# Designing a nanobody against the integrase regulator RinA

The target is the integrase regulator RinA from Carnobacteriaceae, or possibly one domain of it. The site spans several helices and adjoining loops, where aromatic and aliphatic side chains lie among charged ones.

Target sequence: MDKFTKQFIEKQLMDYPKMDEYIMHRRLELKYPIGQEDENIGGSSSGNISNPTERTVMTIHSDKRLTQLEKTKDAIEKVLDTLDTNAYALVELRYWTKPQTRTWVGVAKEIGYSERQCYNVRDLIIENIGKELGMA

Starting nanobody (VHH): EVQLVESGGGVVQPGGSLRLSCAASGSSIRLSPMAWYRQAPGKQRELVALILSRGLTISADSVKGRFTISRVNAKDTVYLQMNSLRPEDTALYYCYMRVKAGGGFREYWGQGTLVTVSS

Co-folded model of the target and the binder:
Amino acid sequence: MDKFTKQFIEKQLMDYPKMDEYIMHRRLELKYPIGQEDENIGGSSSGNISNPTERTVMTIHSDKRLTQLEKTKDAIEKVLDTLDTNAYALVELRYWTKPQTRTWVGVAKEIGYSERQCYNVRDLIIENIGKELGMA
Amino acid sequence: EVQLVESGGGVVQPGGSLRLSCAASGSSIRLSPMAWYRQAPGKQRELVALILSRGLTISADSVKGRFTISRVNAKDTVYLQMNSLRPEDTALYYCYMRVKAGGGFREYWGQGTLVTVSS
Repeated sequence: MDKFTKQFIEKQLMDYPKMDEYIMHRRLELKYPIGQEDENIGGSSSGNISNPTERTVMTIHSDKRLTQLEKTKDAIEKVLDTLDTNAYALVELRYWTKPQTRTWVGVAKEIGYSERQCYNVRDLIIENIGKELGMA
Repeated sequence: EVQLVESGGGVVQPGGSLRLSCAASGSSIRLSPMAWYRQAPGKQRELVALILSRGLTISADSVKGRFTISRVNAKDTVYLQMNSLRPEDTALYYCYMRVKAGGGFREYWGQGTLVTVSS
């Protein structure tokens, strides 16, 4: 797995606590689009009646950004569900605990890992999320 | 709606003990990280003790061996047992809870309970 893919996955893991908020915000943007409201919501007057609610549902269903957010959330959750107590604690301490100033040395100390174990477990978590997302 | 209510703060002499309680309502604490933070006048809020979602406990170096965090899930209550208290432990102590909500987390804070250690 290349460096940029690892950095991307790690950022998604850092952002996981807010991912439900991001998904909700995107759904609202698709339901109430700004600046295109009078063209995309209007119905047809020619005998082929278009239902604005149906069009909105199809737009939400087909949105690639929303699909990617949901896939990323699901991939993270699948991998989290496989973790033992110490591996899950690694994620909680490094990515989700305030203040976010803990070094990897500090995380290893708190959970009882060697520094090497900590890096290996981190890398395996990132790799498994990448596999769930099809990024190998 | 989740609410956290702290109690047990007060004035104590150096070397004394206090037990802080934080009662949660509106959600079970069972799989939620719970923590105690403190803020002394003129200082930033700092982590004192933490129970992670799967039970690992962590204490700040300044309180290790003196403070113990625990929880009773049936009461939806987290505790901080504070022993061998020192003047530098004087602070406003806050309960913290992180609750999984869909594909993310919600964070909740109590109003705080004051601990004063005076010699």

Every structure and binding effect here comes from computation, and none has been measured. Numbering runs sequentially along each chain, without an antibody numbering scheme.

In the starting model, the binder's CDR2 lies along target residues T85 to L93 and reaches E110 and I111. CDR3 covers the target's Y16, P17 and W96 and pairs with nearby charges. Each variant is built on the running best, initially the starting design, and compared with it.

## The E92 helix and the Y16 patch

The first variant combines L52F and S59L in CDR2 with G102K in CDR3, and it comes out far behind in the prediction. Binder L52 originally rests against target A89, E92 and L93, while S59 and G102 only graze the target. The variant has no reliable placement. A phenyl ring may crowd the helix, but its effect cannot be separated from the other swaps.

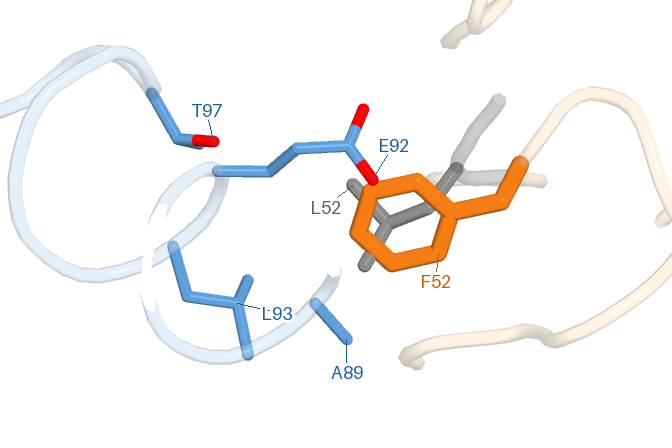
L52F laid onto the earlier pose, with the old side chain gray, the new one orange and target A89, E92, L93 and T97 blue. Dashes in these pictures mark polar contacts in a single prediction; the text counts only contacts that most of the models share.

L56Y in CDR2 with R98E in CDR3 is predicted to bind much worse. Before the swaps, L56 touches target I111, and R98 forms a salt bridge with target E92 while lying against W96 and hydrogen bonding to its backbone. No convincing complex emerges afterward. Repulsion between the new glutamate and E92 is a plausible cause, though the tyrosine may contribute.

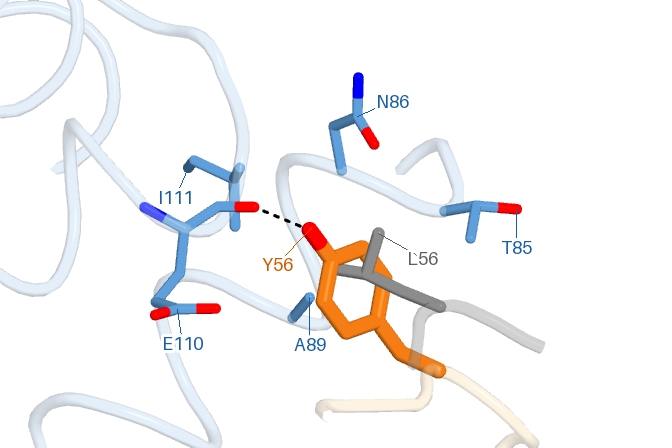
L56Y beside target T85, N86, A89, E110 and I111.

P33T, alone in CDR1, is predicted to be helpful. Proline only brushes target E92, whereas threonine hydrogen bonds to it. The gain probably comes from placing a small hydroxyl donor within reach of the carboxylate, which binder S53 and R98 already engage. T33 is carried forward in the running best.

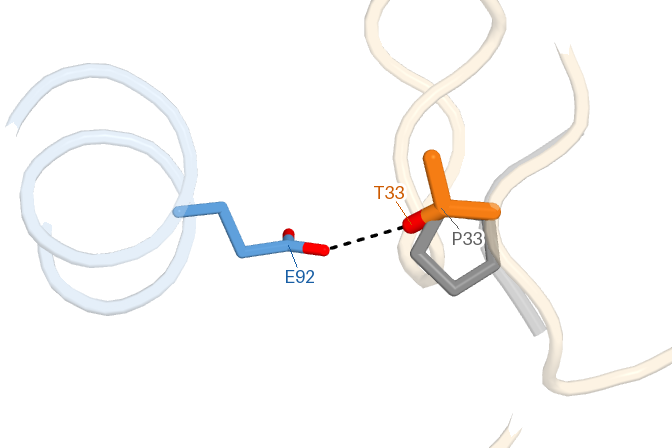
P33T next to target E92.

For the CDR3 pair G103A and E107D, the predicted effect is strongly negative. In the running best, the G103 backbone hydrogen bonds to target D20, and E107 forms a salt bridge with target K98. The variant's position is uncertain. Aspartate keeps the charge but may be too short to reach the lysine, while alanine could alter the loop's shape.

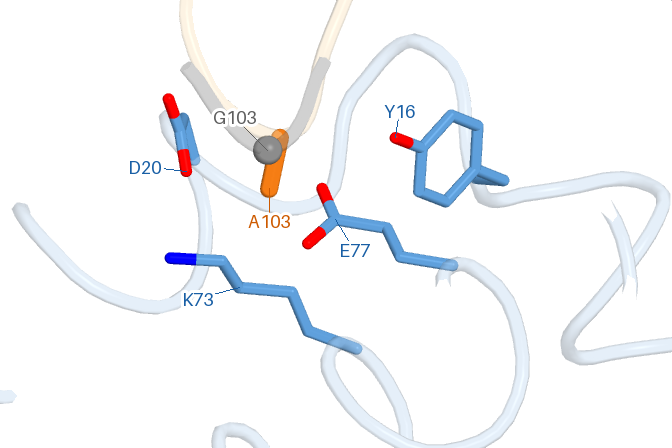
G103A with target Y16, D20, K73 and E77.

G102W in CDR3 is inferior by the score. Glycine sits at the fringe of target D20 and E77, and tryptophan finds no lasting partner. The neighbouring G103 also loses its backbone hydrogen bond to D20, which suggests that the bulky ring shifts the loop without gaining any packing in return.

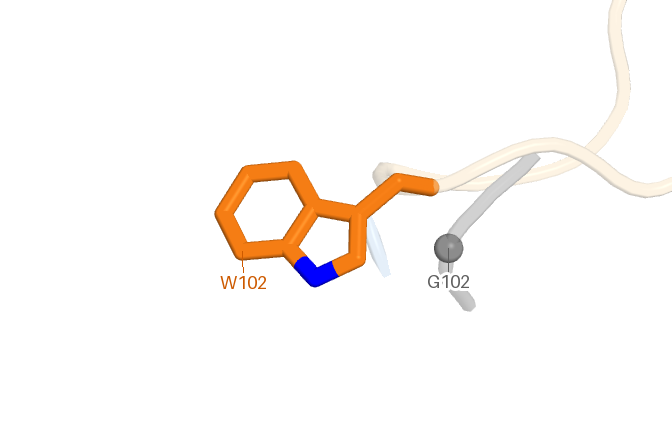
G102W, with the old binder laid onto the new pose and no target residue close enough to draw.

Combining L52I and S53P in CDR2 with F105K in CDR3 gives much worse predicted binding. Beforehand, L52 lies on the E92 helix, S53 hydrogen bonds to target E92 through both backbone and side chain, and F105 covers target Y16, P17 and W96. The variant cannot be placed with confidence. Proline lacks both of serine's donors, and lysine brings charge to a largely nonpolar patch, so there are several possible causes.

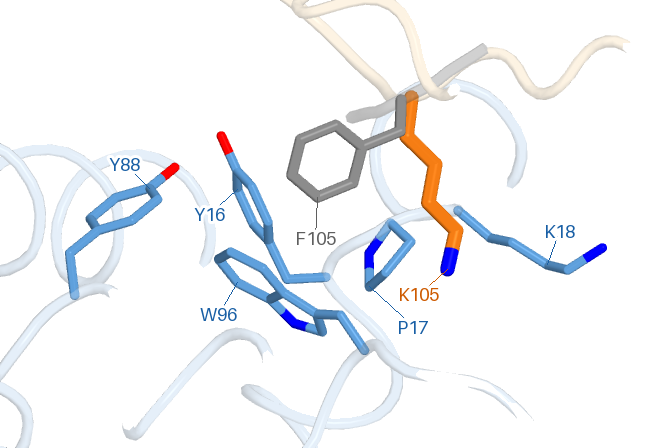
F105K laid onto the earlier pose, near target Y16, P17, K18, Y88 and W96.

## CDR1 and the contacts around T85, E92 and W96

R30S in CDR1 is predicted to be harmless, leaving the result about the same. Neither residue makes a steady target contact, which likely explains why losing a long, charged side chain matters so little. The running best keeps R30.

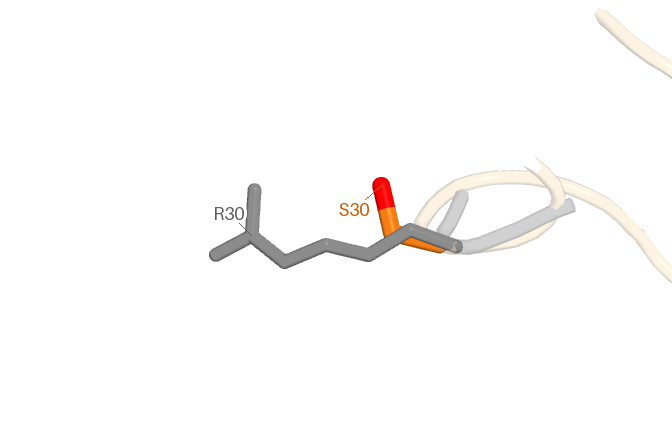
R30S, with no target residue near enough to be shown.

Three adjacent CDR2 swaps, L52R, S53N and R54W, come out far behind in the prediction. They replace the leucine on target A89 and L93, the serine holding E92, and an arginine that lies along T85 and Y88 while hydrogen bonding to the L83 backbone. No dependable binding geometry remains. The larger residues may not fit this close to the helix, but no single swap can be blamed.

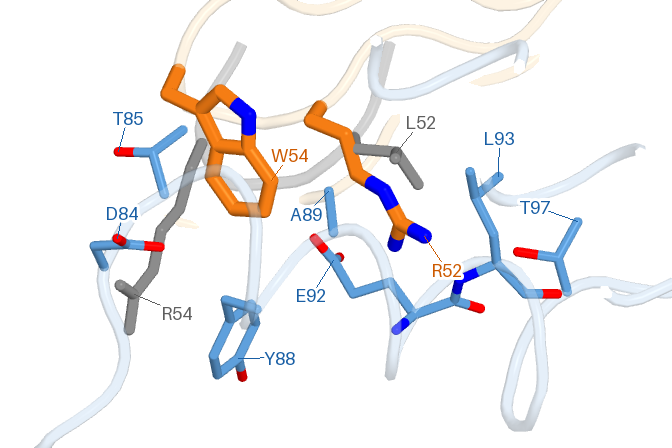
R54W and L52R laid onto the earlier pose, with target residues including T85, Y88, A89, E92 and L93.

On its own, R98W in CDR3 is predicted to be very harmful. Arginine links target E92 and W96, and with tryptophan the model settles on no clear arrangement. An indole offers packing surface but cannot form a salt bridge. Together with the variant containing R98E, this suggests that the position needs arginine's positive charge and reach.

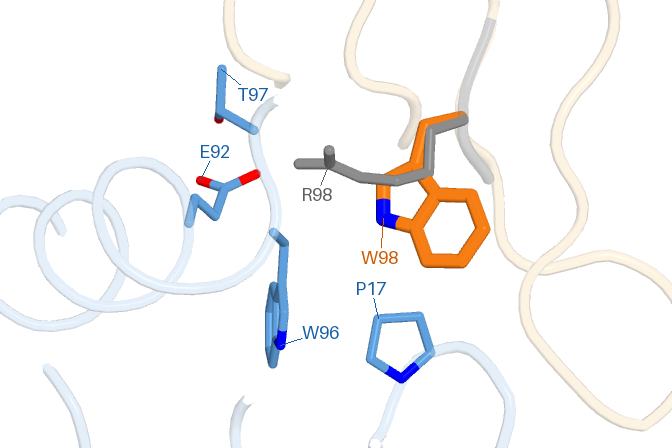
R98W laid onto the earlier pose, among target P17, E92, W96 and T97.

A variant with M34T in CDR1, L56M in CDR2 and G103A in CDR3 comes out ahead in the prediction. Position 34 has no stable target contact before or after. Position 56 trades contact with target I111 for A89, and position 103 exchanges a backbone hydrogen bond to target D20 for packing against D20 and K73.

A flexible methionine and an added methyl group may fit these surfaces more closely, though neither is tested alone. G103A is evidently acceptable in this setting, which casts suspicion on E107D in the earlier pair. All three swaps join the running best.

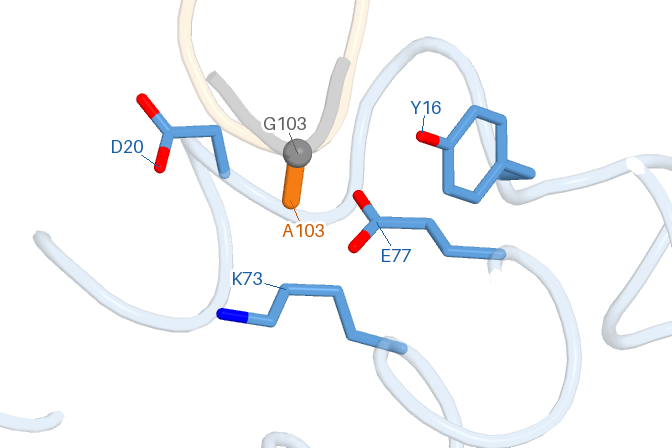
G103A in this variant, beside target Y16, D20, K73 and E77.

The predicted effect of R54H in CDR2 is strongly negative. Histidine keeps contact with target T85 and picks up A89, but loses Y88 and the hydrogen bond to the L83 backbone, probably because it is too short.

Elsewhere, binder M56 leaves target A89, and binder A103 leaves D20 and K73. New contacts from binder R98 to target P17 and from binder E107 to target K18 do not make up the loss. Changes this widespread suggest that R54 helps set how the whole nanobody sits.

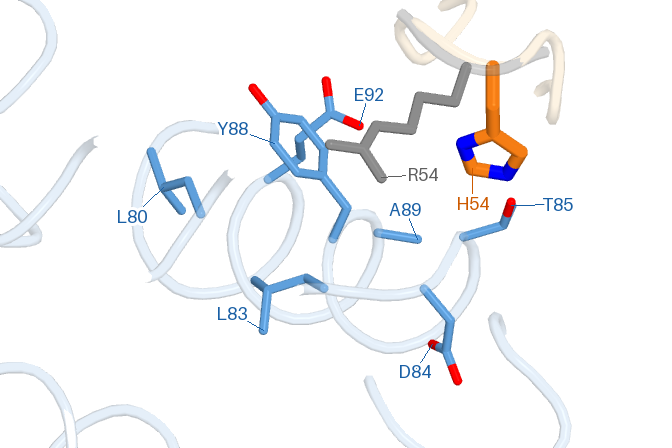
R54H near target residues including L83, T85, Y88 and A89.

## CDR3 along Y16, P17 and D20

T33V in CDR1, S53T in CDR2 and F105L in CDR3 are together far inferior by the score. T53 preserves the hydrogen bonds to target E92, but V33 has no hydroxyl and loses its own. L105 still touches target P17 and W96, while giving up Y16 and the backbone hydrogen bond with P17. The contacts therefore point toward positions 33 and 105, without telling which matters more.

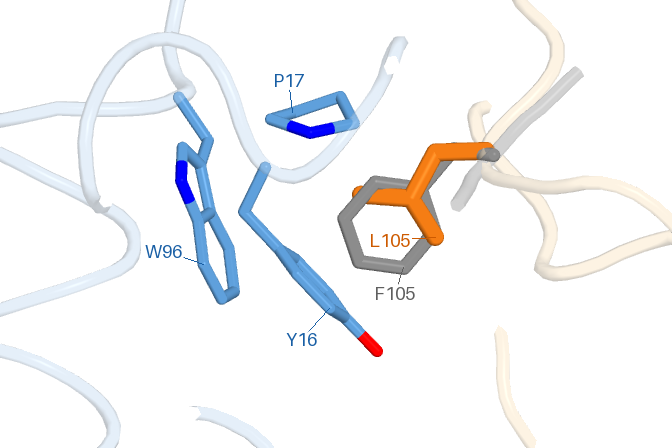
F105L against target Y16, P17 and W96.

With L50F in CDR2 and F105Y in CDR3, the nanobody is predicted to bind far worse. In the running best, L50 only skims target T97, and F105 nestles among target Y16, P17 and W96. The new complex is too uncertain to read contacts from. Either the larger residue at 50 or a hydroxyl added to the packed ring could be hard to accommodate.

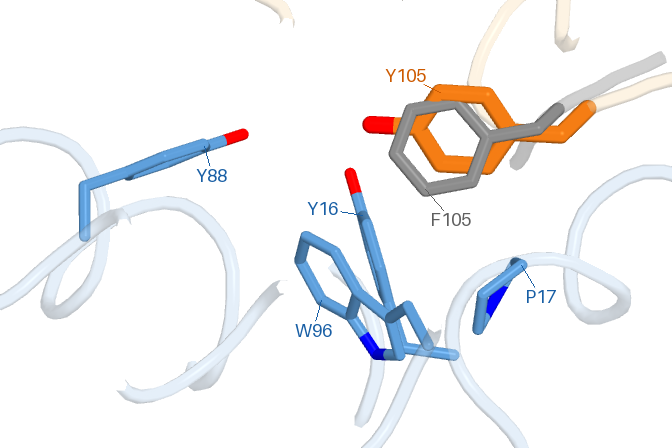
F105Y with target Y16, P17, Y88 and W96.

The CDR3 set K100V, F105M and E107Q falls far behind in the prediction. Valine loses lysine's hydrogen bond to target Y16 and its salt bridge with E77, and neutral Q107 no longer pairs with target K98. Methionine covers the same patch as phenylalanine but lacks the backbone bond with target P17. Binder A103 also comes away from D20 and K73, so nonpolar packing alone seems insufficient to hold this loop in place.

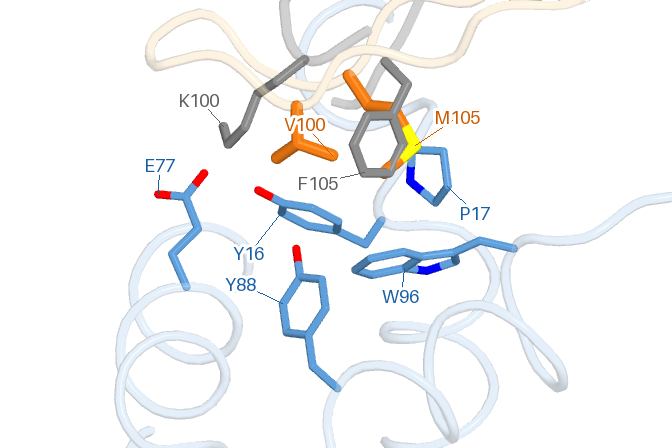
F105M and K100V beside target Y16, P17, E77, Y88 and W96.

A101S and G104S, both in CDR3, are predicted to bind better as a pair. Both serines only graze target D20, and S104 also brushes P17, so their own contacts do not explain the gain. The additions appear elsewhere: binder K100 now leans on target Y16, the G102 backbone hydrogen bonds to that tyrosine, and binder M56 reaches target N86. The serines may favor a loop shape that fits better, and both enter the running best.

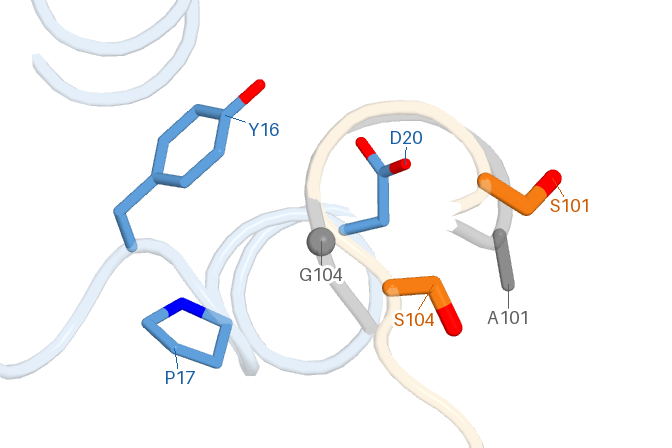
G104S and A101S near target Y16, P17 and D20.

## The L93 surface and the K73 edge

L52W with S53L in CDR2 is predicted to be severely harmful. The original leucine fits against target A89, E92 and L93, and the serine donates hydrogen bonds to E92. Their replacements yield no trustworthy pose. Added bulk and a lost hydroxyl are reasonable explanations, although position 52 is never changed alone.

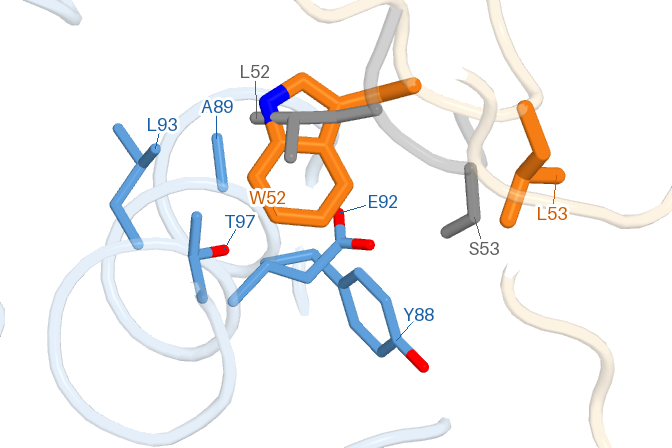
L52W and S53L laid onto the earlier pose, by target Y88, A89, E92, L93 and T97.

The single CDR2 swap I58R is far inferior by the score. Isoleucine sits against target L93 and E110, and with arginine the binder has no well-defined placement. Although E110 might look like a salt bridge partner, the result suggests that compact nonpolar packing is what suits this spot.

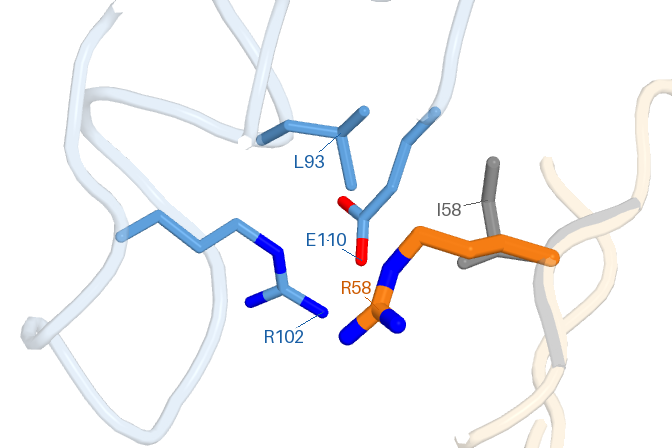
I58R laid onto the earlier pose, with target L93, R102 and E110.

For L50I in CDR2 with A103L in CDR3, the predicted effect is negative. Position 50 stays in marginal contact with target T97. In the running best, A103 tucks against target Y16, M19, D20 and K73, with backbone hydrogen bonds to M19 and D20. L103 makes only a backbone hydrogen bond to K73.

Binder S104 gains packing on target D20, but target Y16 loses its packing with K100 and its hydrogen bond to G102. Leucine is probably too large to let the loop's backbone lie as close.

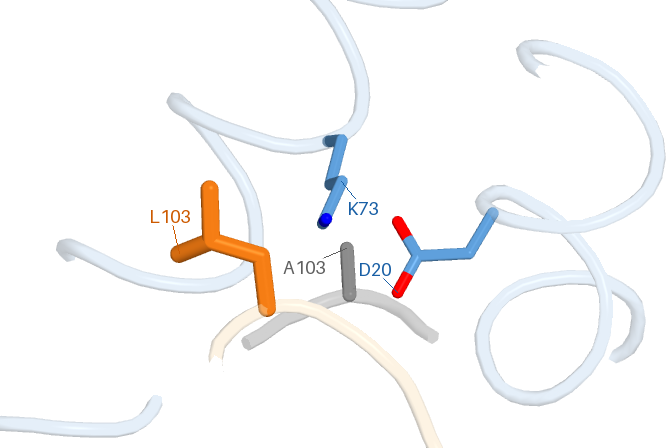
A103L near target D20 and K73, with the old binder laid onto the new pose.

## The whole interface

The best design overall carries P33T, M34T, L56M, A101S, G103A and G104S. It is predicted to bind far better than the start, and its interface is modelled with confidence.

Final nanobody: EVQLVESGGGVVQPGGSLRLSCAASGSSIRLSTTAWYRQAPGKQRELVALILSRGMTISADSVKGRFTISRVNAKDTVYLQMNSLRPEDTALYYCYMRVKSGASFREYWGQGTLVTVSS

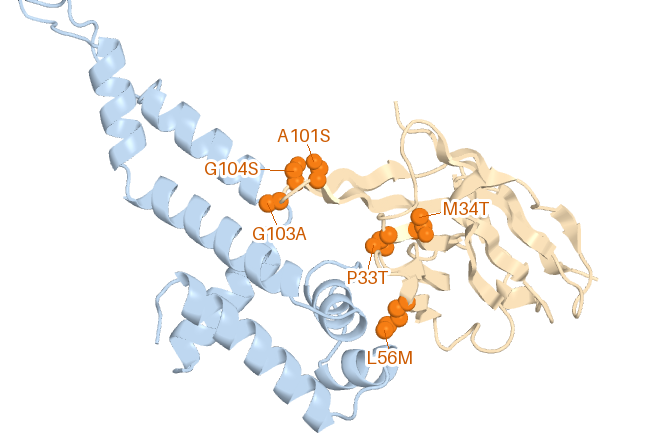
The final complex, with the target pale blue, the binder pale orange and side chains that differ from the start as orange spheres.

The predictions favor a binder that surrounds target E92 with donors: small hydroxyl residues at 33 and 53, and arginine at 98. Beside that cluster, they favor medium-sized nonpolar residues at 52, 56 and 58 over target A89, L93 and I111, and a long arginine at 54 reaching the L83 backbone. Single swaps give the clearest support for T33, R54, I58 and R98.

In CDR3, the favored pattern is phenylalanine at 105 on target Y16, P17 and W96, lysine at 100 against Y16, and small residues from 101 to 104 that let the backbone approach M19 and D20. Binder E107 pairs with target K98. In the final model, framework Y37 also hydrogen bonds to that lysine's backbone, and framework D61 pairs with target K109.

The predictions argue against bulk at the CDR3 tip or tight against the E92 helix, charges on the nonpolar contacts, and removing or shortening the side chains that make polar links.